Design review of an antibody Fv against a YdhG-like domain-containing protein

The surface covered by this antibody Fv consisted of several strands and their adjoining loops, together with short helical stretches and both ends of the target chain. It mixed tyrosines and other nonpolar side chains with basic residues and exposed backbone. The target was a YdhG-like domain-containing protein from Ornithinimicrobiaceae, and the sequence used may represent one domain of it. All structures and binding effects described here were computed, and none was measured.

Target sequence: MAQGEAVTAYLDSLPPTARERVELIRARVHATAPGLGEKISYGILTFTLDGRTVCYTAGYARHVAVYPLPDVSGDPDLAERMAPYVSGRGTLKFPHGAALPLDLVGDVAAAHLARLRGAGTA

Starting heavy and light chains: VH: QVQLVQSGAEVKKPGASVKVSCKASGYTFTLIPIHWVRQAPGQGLEWMGYIFQLFERIKYNEKFKGKATMTSDTSASTAYMELSSLRSDDTAVYYCARPTYGYDYLAYWGQGTTVTVSS VL: DIVMTQSPSTLSASVGDRVTITCKASQSIYKELAWYQQKPGKAPKLLISDATKLQSGVPSRFSGSGSGTEFTLTISSLQPDDFATYFCQQDYDDYSTFGQGTKLEIK

Numbering runs sequentially along each chain and follows no antibody scheme. Binder residues are marked heavy or light. Each variant was built on the baseline, meaning the best design up to that point, and compared with it.

Heavy D104->V, in CDR-H3, was predicted to be affinity-neutral, and the starting design remained the baseline. The aspartate had formed a salt bridge with target K39 and a hydrogen bond to target S41, whereas valine only grazed target S41 and Y42. The polar bonds may have earned little more than the cost of stripping water from the charged groups.

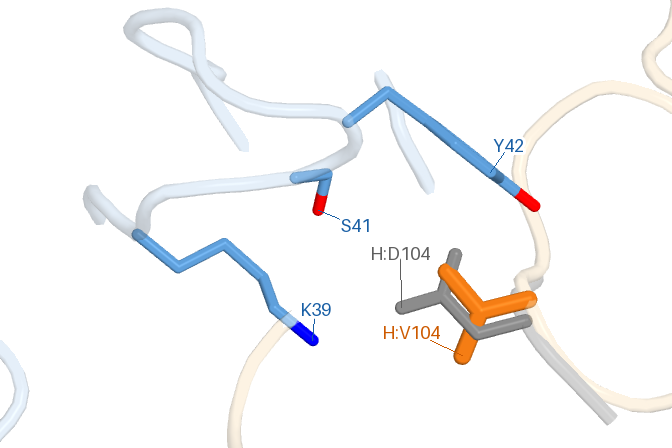
Heavy D104->V is shown with the old side chain in gray, the new one in orange, and target K39, S41 and Y42 in blue. Here and below, any dashes link polar atoms that lie close in one sampled model; the text follows the consensus of the predictions, so the two can differ.

The computed binding call for heavy T100->G, also in CDR-H3, was no change, so threonine stayed. It had no persistent contact with the target, and glycine made only a glancing one with the terminal target residue A122. Removing the side chain apparently cost the interface nothing.

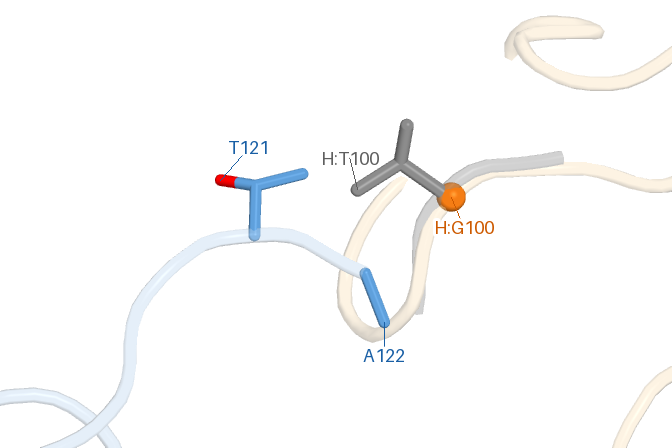
Heavy T100->G is shown with target T121 and A122.

In the light Y30->V variant, predicted recognition of the target was about equal to that of the baseline, and the mutation was set aside. This CDR-L1 tyrosine had rested against target A2, while the smaller valine held no lasting contact. The ring's packing at the target's amino terminus therefore seemed to be worth little.

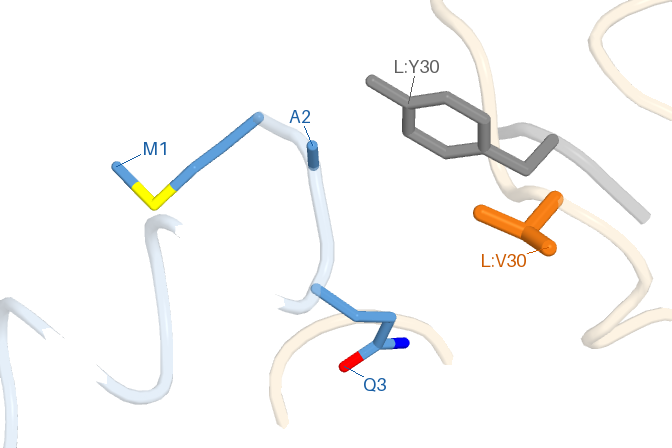
Light Y30->V is shown with target M1, A2 and Q3.

The binder bearing light Y30->E was predicted to engage the target more tightly, and it became the baseline. In place of the ring's contact with target A2, glutamate lay against target Q3 and hydrogen-bonded to its backbone. Light Y92 also gained packing on target A2. A carboxylate can accept a hydrogen bond from an exposed backbone amide, which valine cannot, and this may explain the difference between the two replacements.

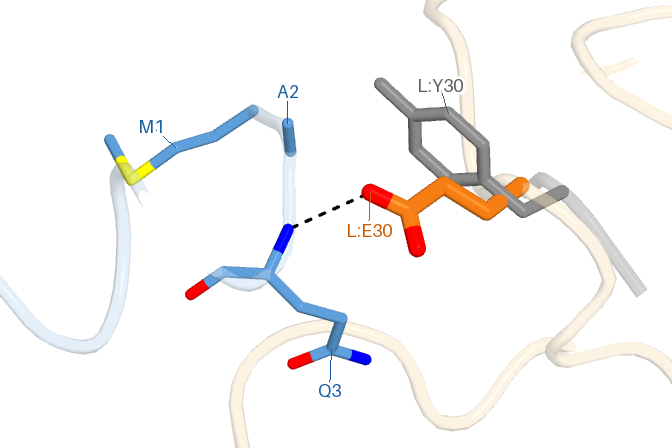
Light Y30->E is shown with target M1, A2 and Q3.

Modelled binding after heavy H35->M was on par with that of the baseline, which was retained. Histidine had hydrogen-bonded to target Y42, and methionine packed against that residue instead. Elsewhere, heavy Y101 gained contact with target P68 and heavy D104 a hydrogen bond to target Y42, while light E30 and light Y92 lost their packing on target Q3 and A2, respectively. These gains and losses may have cancelled.

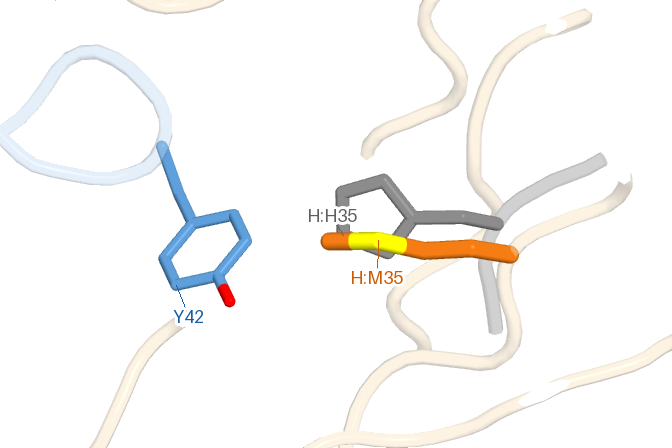
Heavy H35->M is shown with target Y42.

Heavy L54->F, in CDR-H2, was predicted to be strongly affinity-reducing and was dropped. Leucine had nestled against target Y67, P68 and G90. With phenylalanine, the complex could not be modelled reliably, leaving no new contacts to interpret. A plausible reason is that the larger, rigid ring did not fit the space leucine occupied.

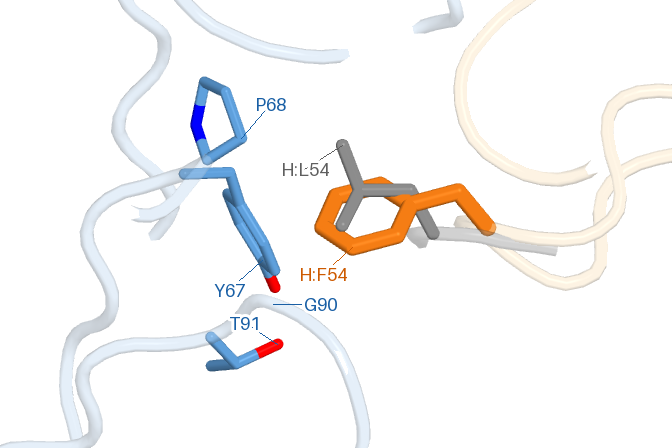
Heavy L54->F is shown with target Y67, P68, G90 and T91.

For heavy Y103->G, in CDR-H3, the computed call was no change in binding, and the baseline stood. Tyrosine had lain against target R52, whereas glycine only brushed target Y42. The backbone hydrogen bond between heavy G102 and target T53 also disappeared, as did the bond from light E30 to the backbone of target Q3. The contacts did not explain why these losses were tolerated.

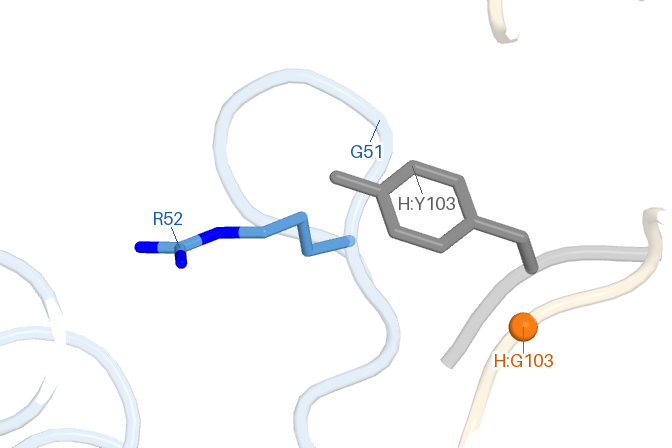
Heavy Y103->G is shown with target G51 and R52.

In the heavy F55->Q variant, predicted recognition was far poorer than in the baseline, and the mutation was discarded. This CDR-H2 phenylalanine had sat among target Y42, I44, Y56 and Y67, a largely hydrophobic patch. The glutamine variant gave no dependable binding arrangement. Its polar amide was probably a poor substitute for a nonpolar surface in those surroundings.

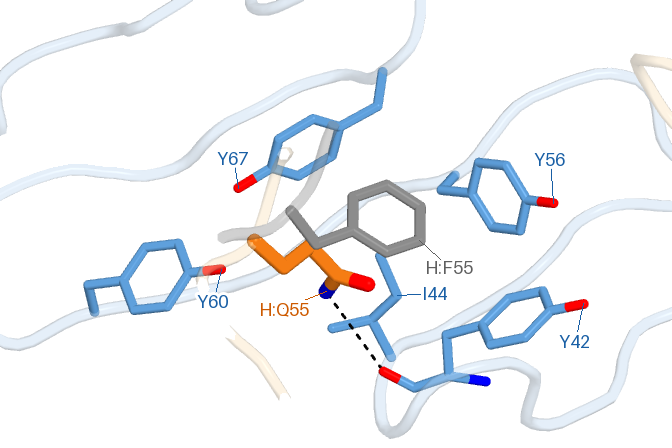
Heavy F55->Q is shown with target Y42, I44, Y56, Y60 and Y67.

The binder bearing heavy F55->I was predicted to engage the target far more tightly, and it became the baseline. Isoleucine kept the contacts with target Y42, I44 and Y67, while heavy F52 took over the packing on target Y56. Light E30 lost its packing on target Q3. Taken with the glutamine result, this suggested that the patch preferred a compact hydrophobic side chain, perhaps because it left room for the nearby heavy F52 ring to settle in.

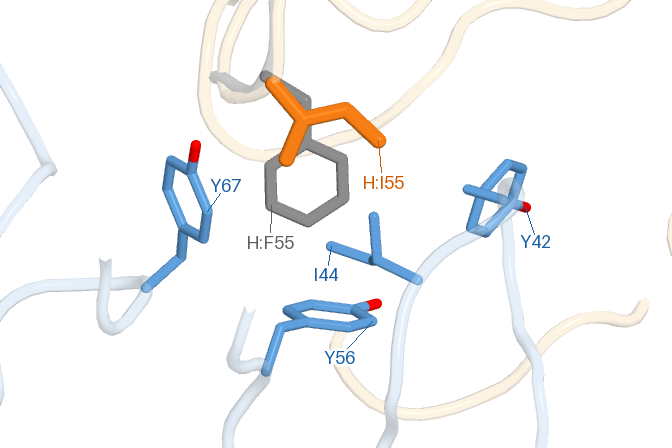
Heavy F55->I is shown with target Y42, I44, Y56 and Y67.

Computed binding after heavy Y101->F, in CDR-H3, was level with that of the baseline, so tyrosine was kept. Tyrosine had leaned on target R115 and T121, while phenylalanine leaned on target P68. Both made a backbone-to-backbone hydrogen bond with target A122. The hydroxyl appeared dispensable as long as a ring still found a surface to cover.

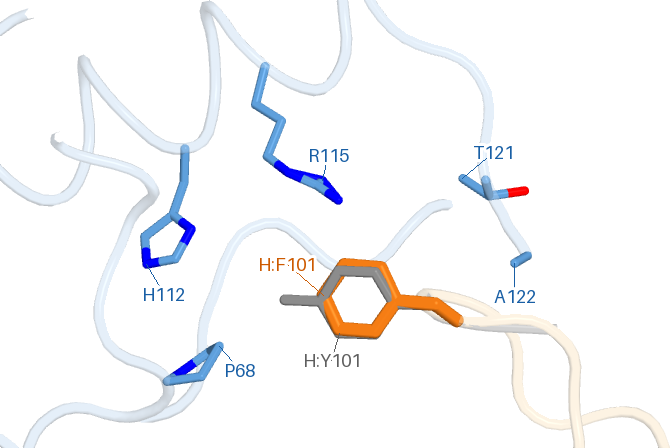
Heavy Y101->F is shown with target P68, H112, R115, T121 and A122.

Heavy Y101->T was predicted to be affinity-reducing and was not carried forward. Threonine made only marginal contact with target R52 and R115, and the backbone bond to target A122 was gone. Since phenylalanine had been tolerated, the likely deficit was the ring's bulk and reach, which may also have helped hold the backbone in position.

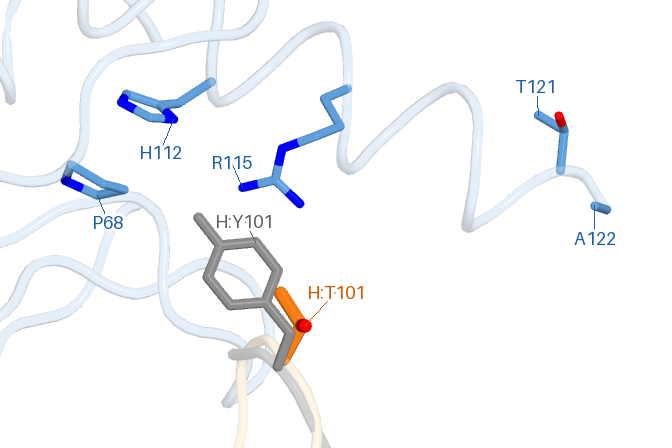
Heavy Y101->T is shown with target P68, H112, R115, T121 and A122.

The computed binding call for heavy G102->Q was no change, and glycine stayed. The CDR-H3 backbone here kept its hydrogen bonds to target T53, and the new side chain lay along target R52. Against that, heavy F52 lost contact with target Y56, and heavy R98 lost its hydrogen bond to the backbone of target A122. The position evidently had room for a side chain, though the added packing may have been offset elsewhere.

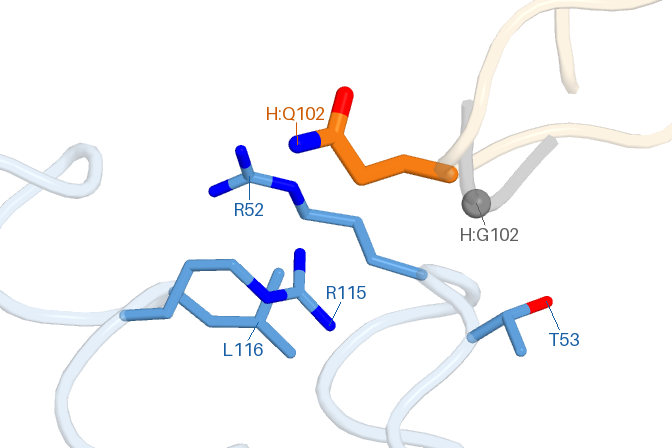
Heavy G102->Q is shown with target R52, T53, R115 and L116.

In the heavy L54->V variant, modelled recognition was poorer than in the baseline, so leucine was retained. Valine still touched target G90 and its backbone hydrogen-bonded to target T91, but it no longer packed against target Y67 or P68. Neighboring heavy I55 also lost contact with target Y42. With valine apparently too short and phenylalanine probably too bulky, this site seemed to select closely for size and shape.

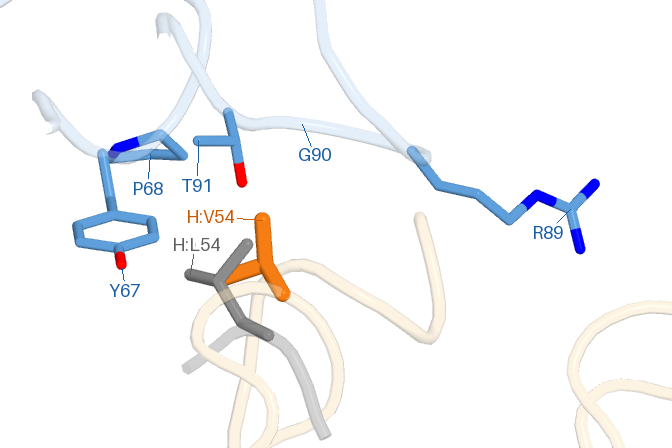
Heavy L54->V is shown with target Y67, P68, R89, G90 and T91.

The binder bearing light S96->W, in CDR-L3, was expected to hold the target more tightly, and it became the baseline. Serine had made no sustained contact, whereas tryptophan reached target Y42, and light D94 gained packing on target S41. The broad indole probably filled unused space beside a tyrosine that the heavy chain already partly enclosed.

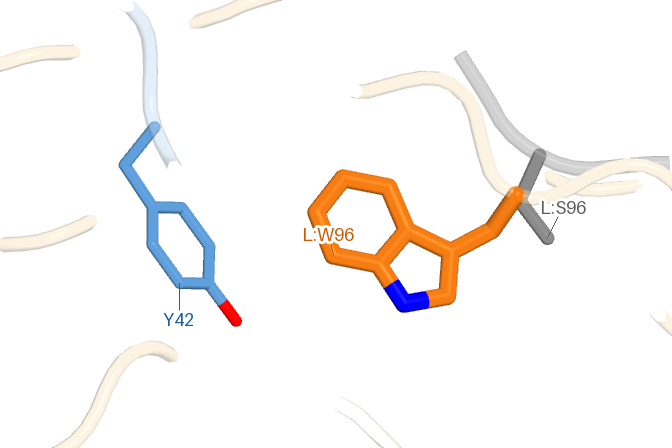
Light S96->W is shown with target Y42.

Predicted binding after heavy D104->E was on par with that of the baseline, and aspartate was kept. The longer glutamate preserved the hydrogen bond to target S41 and added one to target Y42, but gave up the salt bridge with target K39. As with valine, losing that bridge carried no evident penalty, which suggested a permissive position.

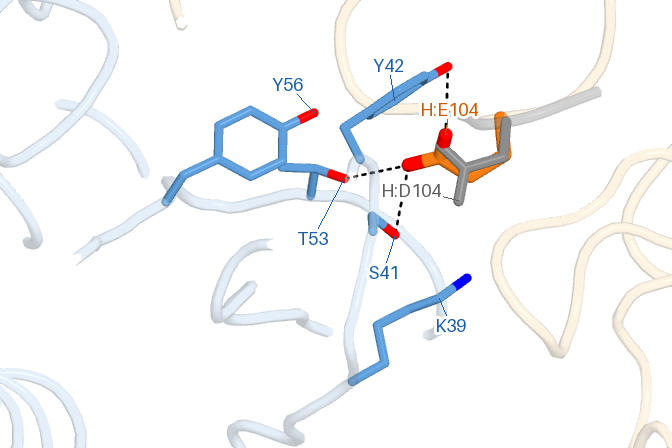
Heavy D104->E is shown with target K39, S41, Y42, T53 and Y56.

Light D91->Y, in CDR-L3, was predicted to be affinity-enhancing and was carried forward. Aspartate had no stable contact with the target, and tyrosine only skimmed target K39, although heavy R57 gained packing on target G43. These small changes did not clearly explain the improvement. An indirect effect on the surrounding loops, from removing a charge or adding bulk, was one possibility.

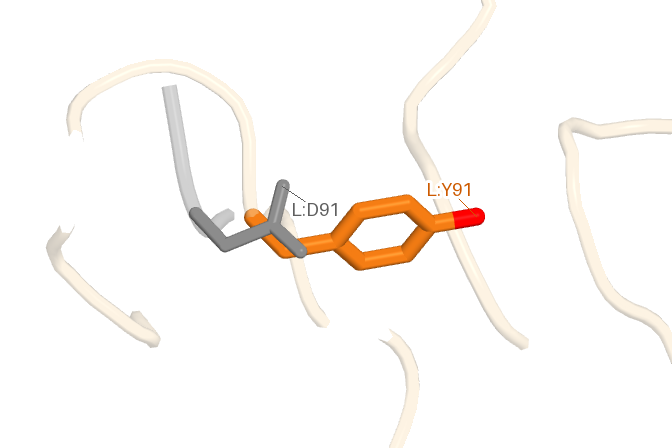
Light D91->Y is shown with no target residue close enough to be drawn.

The best design overall combined heavy F55->I with light Y30->E, light S96->W and light D91->Y. It was predicted to bind far better than the starting design, and its interface was modelled with confidence.

Final heavy and light chains: VH: QVQLVQSGAEVKKPGASVKVSCKASGYTFTLIPIHWVRQAPGQGLEWMGYIFQLIERIKYNEKFKGKATMTSDTSASTAYMELSSLRSDDTAVYYCARPTYGYDYLAYWGQGTTVTVSS VL: DIVMTQSPSTLSASVGDRVTITCKASQSIEKELAWYQQKPGKAPKLLISDATKLQSGVPSRFSGSGSGTEFTLTISSLQPDDFATYFCQQYYDDYWTFGQGTKLEIK

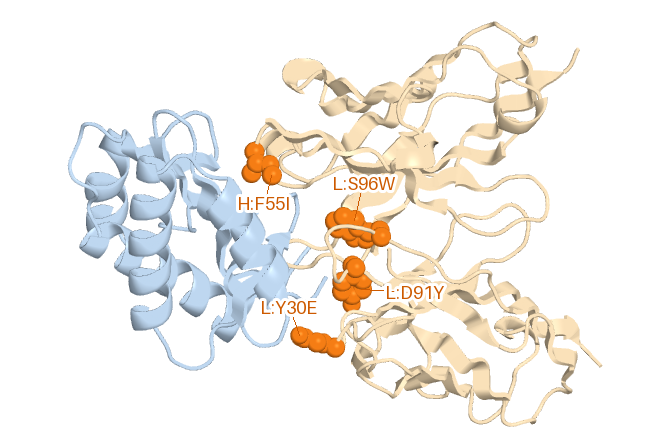
The whole final complex is shown with the target in pale blue, the binder in pale orange, and the side chains that differ from the start as orange spheres.

Taken together, the predictions favored a binder that enclosed target Y42 and fitted closely against the adjoining patch of target I44, Y56, Y67 and P68. In the final model, target Y42 was surrounded by heavy P33, H35, Y50, F52, I55 and R57 and by light D94 and W96. The strongest preferences lay in CDR-H2, with leucine at heavy 54 and the compact, hydrophobic isoleucine at heavy 55. Aromatic side chains were favored at heavy 101, light 96 and light 91, the last for unclear reasons. Glutamate was favored at light 30, although its contacts with target Q3 did not persist in the final model.

Polar contacts completed the interface, including the backbone of heavy G102 with target T53, heavy R98 with target A122, and heavy D104 and light E32 with target K39. The individual substitutions tried at heavy 35, 100, 102, 103 and 104 left predicted binding about the same, so those positions appeared to allow some freedom. The changes to avoid, according to the predictions, were a bulky ring or a shorter side chain at heavy 54, a polar side chain at heavy 55, and a small residue in place of the ring at heavy 101.